Engineer: The target is a bacterial YjzC family protein, or one domain of it: MPIGARYKTGEKSPANAYYKWVEYTDGTKTPLPTNEEMKIHLETDETFPPINSCDKGAIWEMTSYE

The starting binder is a nanobody: QVQLVESGGSLVQPGGSLRLSCAASGRTDSIRDVGWFRQAPGKEREFVAAIRWSTGRTNYADSAKGRFTLSRDNTKNTVYLQMNSLKPDDTAVYYCAAITIYIRDYSAEYFNYWGQGTQVTVSS

Computed backbone of the complex, before any changes:
């Protein structure tokens, strides 16, 4: 089920889609990402990024197809 | 950390064609999208076209569709804006700009880096 599916930093996006940040790969939720980092758009085969403001791996959840 | 240098602006007659270039340097691995904006005297900057760096997927403003083509050189950190069927209303300073964050919103406020601009004048 692609919408609601979760992916981590380093994985490939399966679609042209929008994603929201859920938590860090270390299980924490602090510090919060910046507003610009909370939601991202990735195209098929693009790599899920970390949160650059704190240099932490991230868990991303698909919210919609493009 | 990313530098953008435009070139190719010129005076051309209506109906003519022009190709603009934007060379990127520095931390180019941080680029997500590169695009073109233009600004005519007394007007706000307006979006023209953008390309997703990793995929080559392009997006155009309505004013550019069918006349302008944005492309990327696979071997260089350079994008090209091919402008055909130029009209006096296309007269503006054209700016290359880059987004380094993962947003699909081509409002100028999200572009982190800007070139110096290159003048395009379409006049008889």
């Amino acid at each position: 089920m692609p919408i609601g599916a979760r992916y981590k930093t380093g994985e490939k996006s399966p679609a042209n889609a929008y994603y929201k940040w859920v938590e860090y790969t270390d299980g924490t939720k602090t510090p919060l990402p910046t507003n610009e980092e909370m939601k991202i758009h990735l195209e098929t085969d693009e790599t899920f990024p970390p949160i650059n403001s704190c240099d932490k791996g991230a868990i991303w959840e698909m919210t919609s197809y493009e | 950390q990313v530098q953008l240098v435009e070139s190719g602006g010129s005076l051309v007659q209506p109906g003519g064609s022009l190709r603009l270039s934007c060379a990127a340097s520095g931390r180019t691995d941080s680029i997500r999208d590169v695009g073109w904006f233009r600004q005519a005297p007394g007007k706000e900057r307006e979006f023209v076209a953008a390309i997703r760096w990793s995929t080559g997927r392009t997006n155009y403003a309505d004013s550019a569709k069918g006349r302008f083509t944005l492309s990327r050189d696979n071997t260089k950190n350079t994008v090209y804006l091919q402008m055909n069927s130029l009209k006096p209303d296309d007269t503006a300073v054209y700016y290359c700009a880059a987004i380094t964050i993962y947003i699909r919103d081509y409002s100028a406020e999200y572009f982190n880096y800007w070139g110096q601009g290159t003048q395009v004048t379409v006049s008889s």

Where does it sit?

Analyst: On the target strand around H41, with nonpolar I40, L42 and P49 and acidic E36, E43, E46 and E66 nearby. Numbering runs sequentially along each chain, without an antibody scheme. All structures and binding outcomes here are computed, not measured.

Engineer: Take Y102F/I103Y, in CDR3. Binder Y102 rests against target I40, L42 and P49 and hydrogen-bonds to H41, backbone to backbone; I103 grazes target E36. Would this mutant outbind the start, our baseline?

Analyst: Probably not; it is predicted to fall short, with no reliable placement on the target. Either the lost hydroxyl or the added bulk could be responsible.

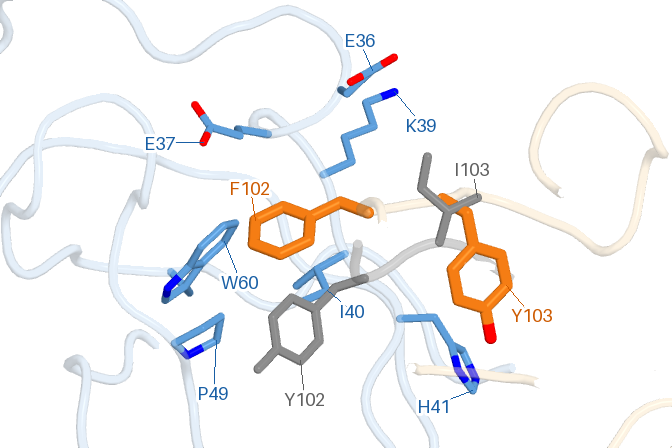
Y102F/I103Y near target E36, I40, H41 and P49, with old side chains gray, new ones orange and target residues blue. Each close-up shows one of several predicted models, with close polar atoms joined by dashes; the text counts only contacts that most of the models share.

Engineer: Binder I101 lies against target E36. Is I101L harmful or helpful?

Analyst: Helpful, the predictions suggest, and it joins the baseline. Leucine makes no consistent contact here, but binder R32 gains a salt bridge to target E46, and R52 one to E43. The differently branched side chain may let the loops settle better.

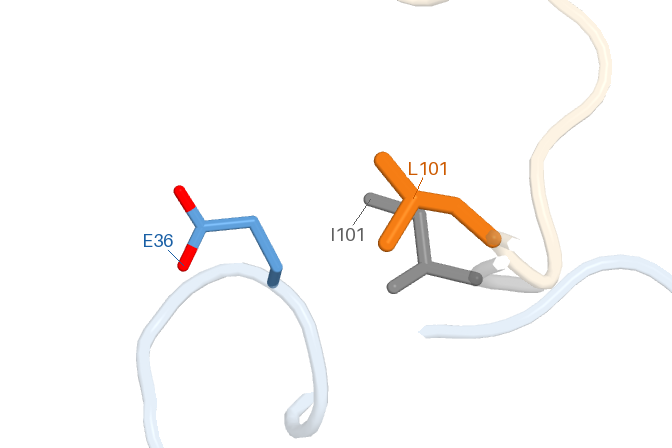
I101L beside target E36.

Engineer: Binder Y102 covers the nonpolar patch, while R104 touches target Y18 and H41 and pairs with E43. Would Y102K/R104K disrupt binding?

Analyst: Yes, predicted binding suffers badly, and no convincing complex forms. Lysine probably suits the nonpolar patch poorly, though this mutant cannot separate the edits.

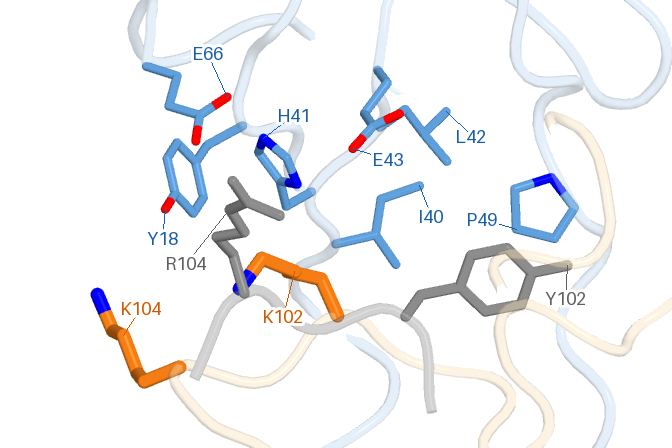
Y102K/R104K among target Y18, I40, H41, L42, E43 and P49.

Engineer: In CDR2, T55 hydrogen-bonds to target E43 and touches E46; CDR3's I99 has no regular partner. After T55H/I99K, is binding up, down or flat?

Analyst: Up, as modelled, so both edits join I101L in the baseline. H55 keeps the E43 hydrogen bond, and K99 has no regular partner either. In CDR1, R27 gains a salt bridge to target D55, and R32 gains hydrogen bonds to H41. Binder S54 loses its hydrogen bond to E46, and R52 and R57 fit less snugly against E43. Added positive charge may suit this acidic site, but neither edit can be credited alone.

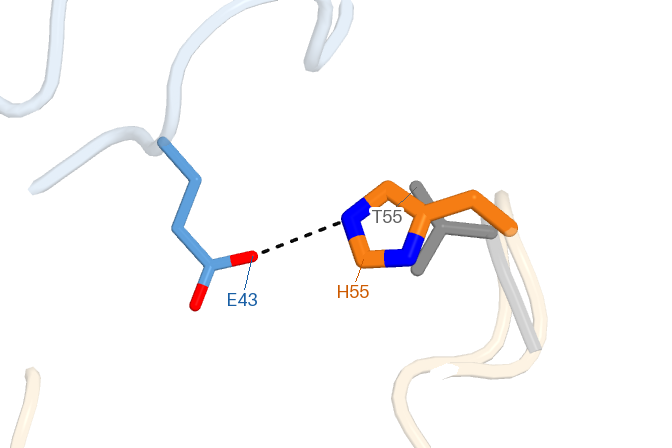
T55H beside target E43, with the old binder laid onto the new pose.

Engineer: Binder R104 now leans on target H41 and pairs with E66; Y102 still covers its patch. Would Y102V/R104T beat the baseline?

Analyst: Probably not; it is expected to fall far short, with no dependable docking. The shorter side chains may fail to reach their partners, and threonine cannot form a salt bridge.

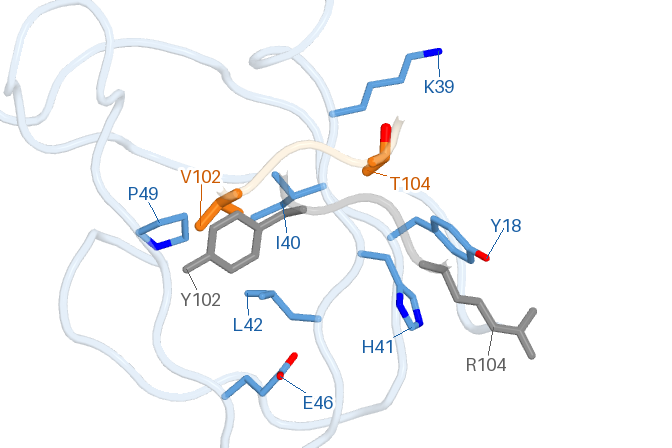
Y102V/R104T near target Y18, I40, H41, L42 and P49.

Engineer: Binder R32 hydrogen-bonds to target H41, both backbone and side chain, and pairs with E46. CDR3's D105 has no lasting contact. Is R32P/D105V harmful or helpful?

Analyst: Very harmful, by prediction, leaving the binder's position uncertain. Proline cannot donate those hydrogen bonds and may distort CDR1; D105V could also contribute.

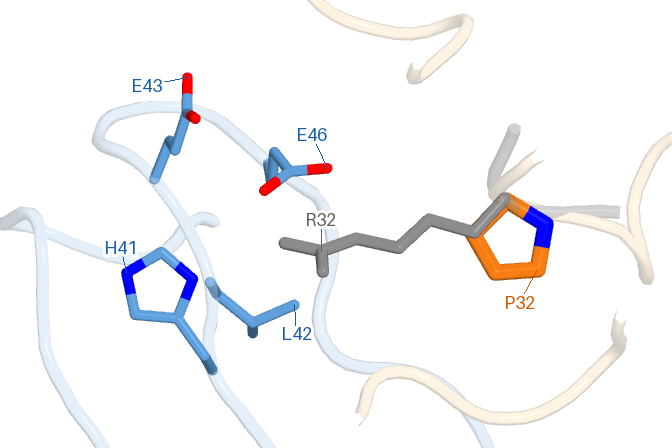
R32P near target H41, L42, E43 and E46.

Engineer: CDR2's R52 forms salt bridges with target E43 and E46, as binder R104 does with E66. Would R52I/R104Q disrupt binding?

Analyst: Yes, severely in the model, which finds no trustworthy arrangement. Removing two positive charges that face glutamates is the likely cause, with each edit's share unknown.

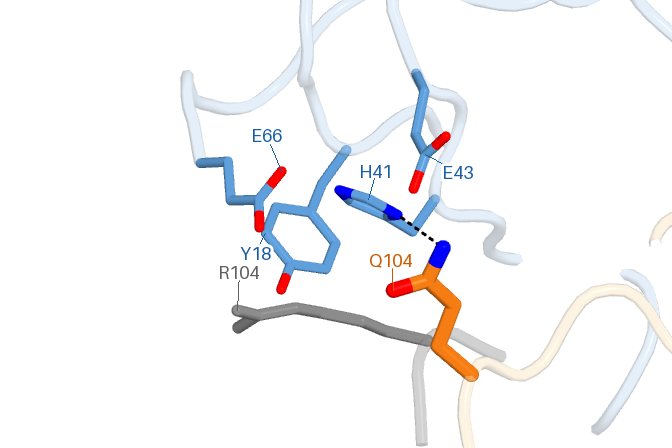
R104Q near target Y18, H41, E43 and E66.

Engineer: Y102K alone replaces the ring lying on target I40, L42 and P49. Up, down or flat?

Analyst: Predicted binding is far down, without a credible complex. This edit suffices by itself, plausibly because it trades a broad aromatic surface for a charge that is costly to bury.

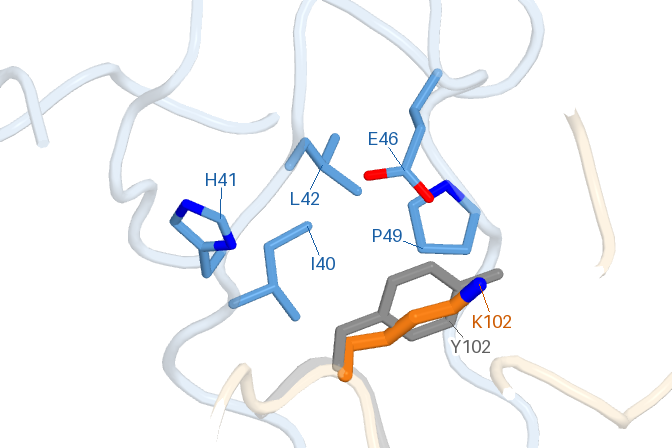
Y102K beside target I40, H41, L42 and P49.

Engineer: CDR1's S30 only brushes target N52. If S30D were built, would it outdo the baseline?

Analyst: Probably not; its computed binding is weaker. Aspartate brushes N52 too, so the contacts don't explain it. Repulsion from the acidic target is one possibility.

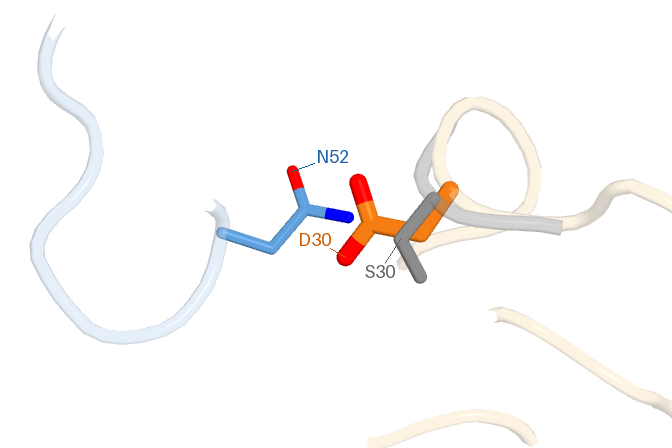
S30D beside target N52.

Engineer: CDR3's T100 also just skims target N52. Does T100E harm or help?

Analyst: It harms predicted binding greatly, and no clear binding mode emerges. Losing so slight a contact hardly explains that; the negative charge or a changed loop shape might.

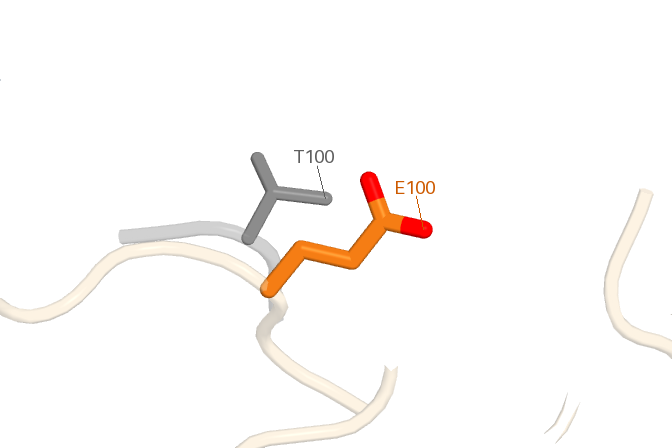
T100E, with no target residue close enough to be drawn.

Engineer: CDR2's R57 pairs with target E43, and in this baseline binder L101 rests against E36. Would R57E/L101K disrupt binding?

Analyst: Yes, heavy disruption is predicted, with no reliable placement. Glutamate at 57 would probably repel E43. Lysine might seem suited to E36, but its own effect is not isolated.

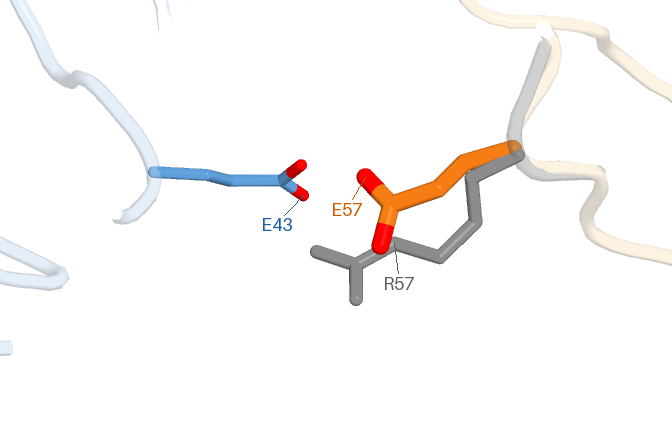
R57E near target E43, with the mutant laid onto the earlier design's pose.

Engineer: L101N changes just that leucine on target E36. Does binding rise, fall or hold?

Analyst: It falls steeply in the prediction. Asparagine scarcely reaches E36, binder R27 loses its salt bridge to D55, and R32 loses its bond to the H41 side chain. Binder S54 regains its bond to E46 and I103 settles against E36, without compensating. A nonpolar residue at 101 may help position the loops.

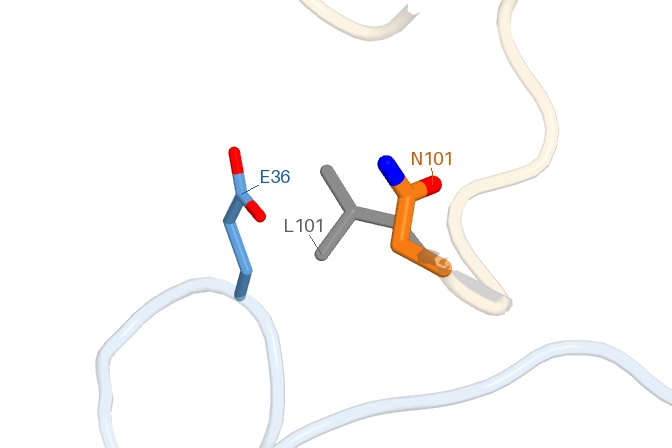
L101N beside target E36.

Engineer: R57N/Y102M replaces an arginine paired with target E43 and the ring on the nonpolar patch. Would it beat the baseline?

Analyst: Probably not; it is modelled as far weaker, with no convincing fit. Methionine is nonpolar but lacks a flat ring, and asparagine lacks the charge; either loss could matter.

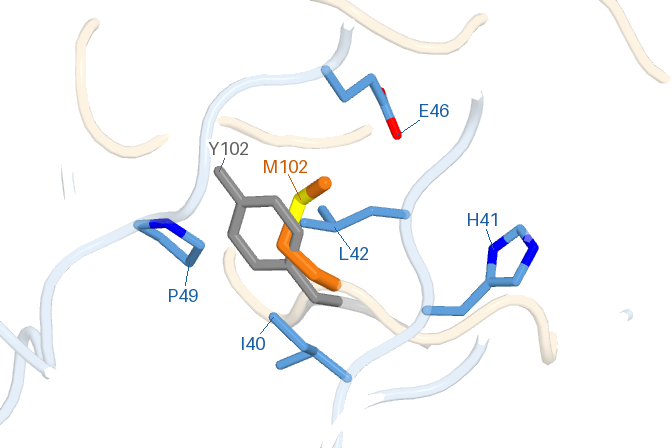
Y102M near target I40, H41, L42 and P49.

Engineer: Binder R32 links target H41 and E46. Is R32S harmful or helpful?

Analyst: Very harmful, going by the model, which cannot place the binder with confidence. Serine is uncharged and probably too short to span those partners.

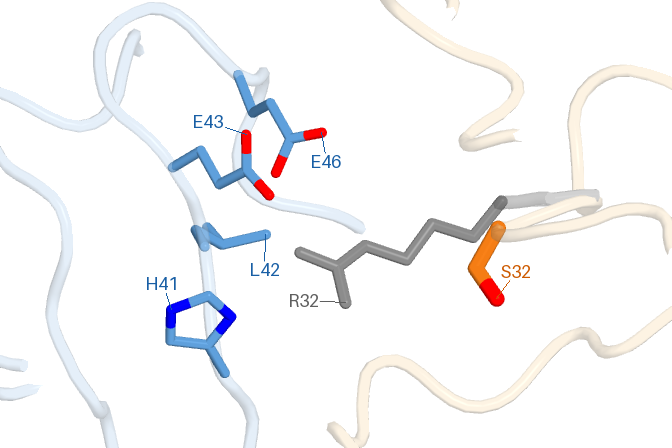
R32S near target H41, L42, E43 and E46.

Engineer: R32K keeps the positive charge facing target H41 and E46. Would it disrupt binding?

Analyst: Yes, a large loss is predicted, again with no well-defined complex. Charge alone seems insufficient: arginine's branched guanidinium group can hydrogen-bond to several partners in a geometry lysine cannot copy.

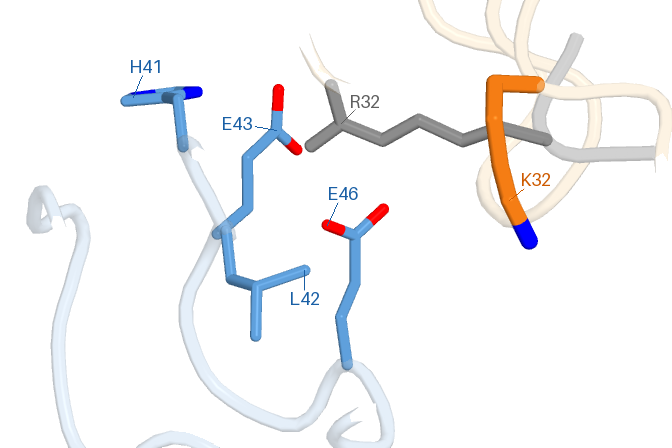
R32K near target H41, L42, E43 and E46.

Engineer: Binder R104 lies against target H41 and E66, forming a salt bridge with the latter. Up, down or flat after R104Y?

Analyst: Down, as computed. Tyrosine touches both residues, but a hydrogen bond to E66 replaces the salt bridge, suggesting that the charge contributes.

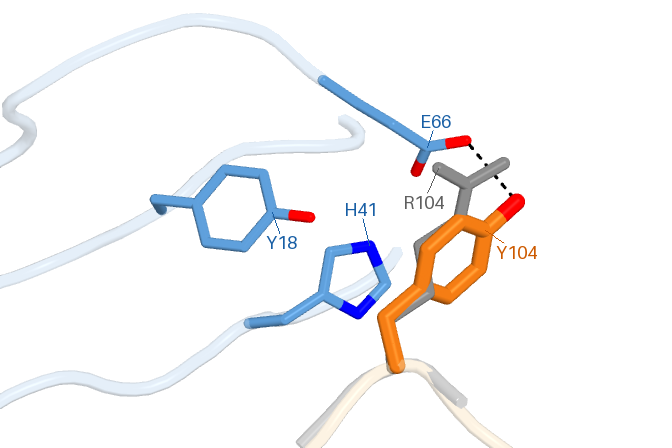
R104Y beside target Y18, H41 and E66.

Engineer: Which design comes out best overall?

Analyst: T55H/I99K/I101L, predicted to bind far better than the start, with moderate confidence in its interface: QVQLVESGGSLVQPGGSLRLSCAASGRTDSIRDVGWFRQAPGKEREFVAAIRWSHGRTNYADSAKGRFTLSRDNTKNTVYLQMNSLKPDDTAVYYCAAKTLYIRDYSAEYFNYWGQGTQVTVSS

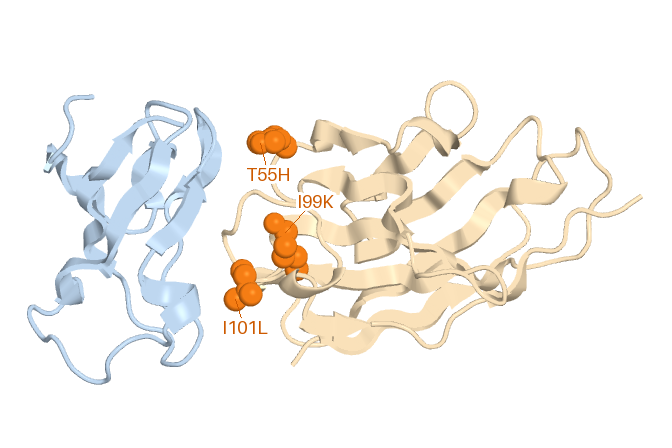
The final complex, with the target pale blue, the binder pale orange and side chains that differ from the start as orange spheres.

Engineer: What does this target want from a binder?

Analyst: The predictions favor tyrosine at binder position 102, covering target I40, L42 and P49 while its backbone bonds to H41, and specifically arginine at 32, linking H41 and E46. Around these, positive side chains meet the target's acids: R52 with E43 and E46, R57 with E43, R104 with E66, and R27 with D55. Of those four, only R104 is probed by a lone edit.

They also favor leucine at 101 over isoleucine or asparagine, and H55 with K99 as a pair. They argue against replacing Y102 or R32, removing interface arginines, or adding negative charge to the loops, even at positions such as 30 and 100 that hardly meet the target.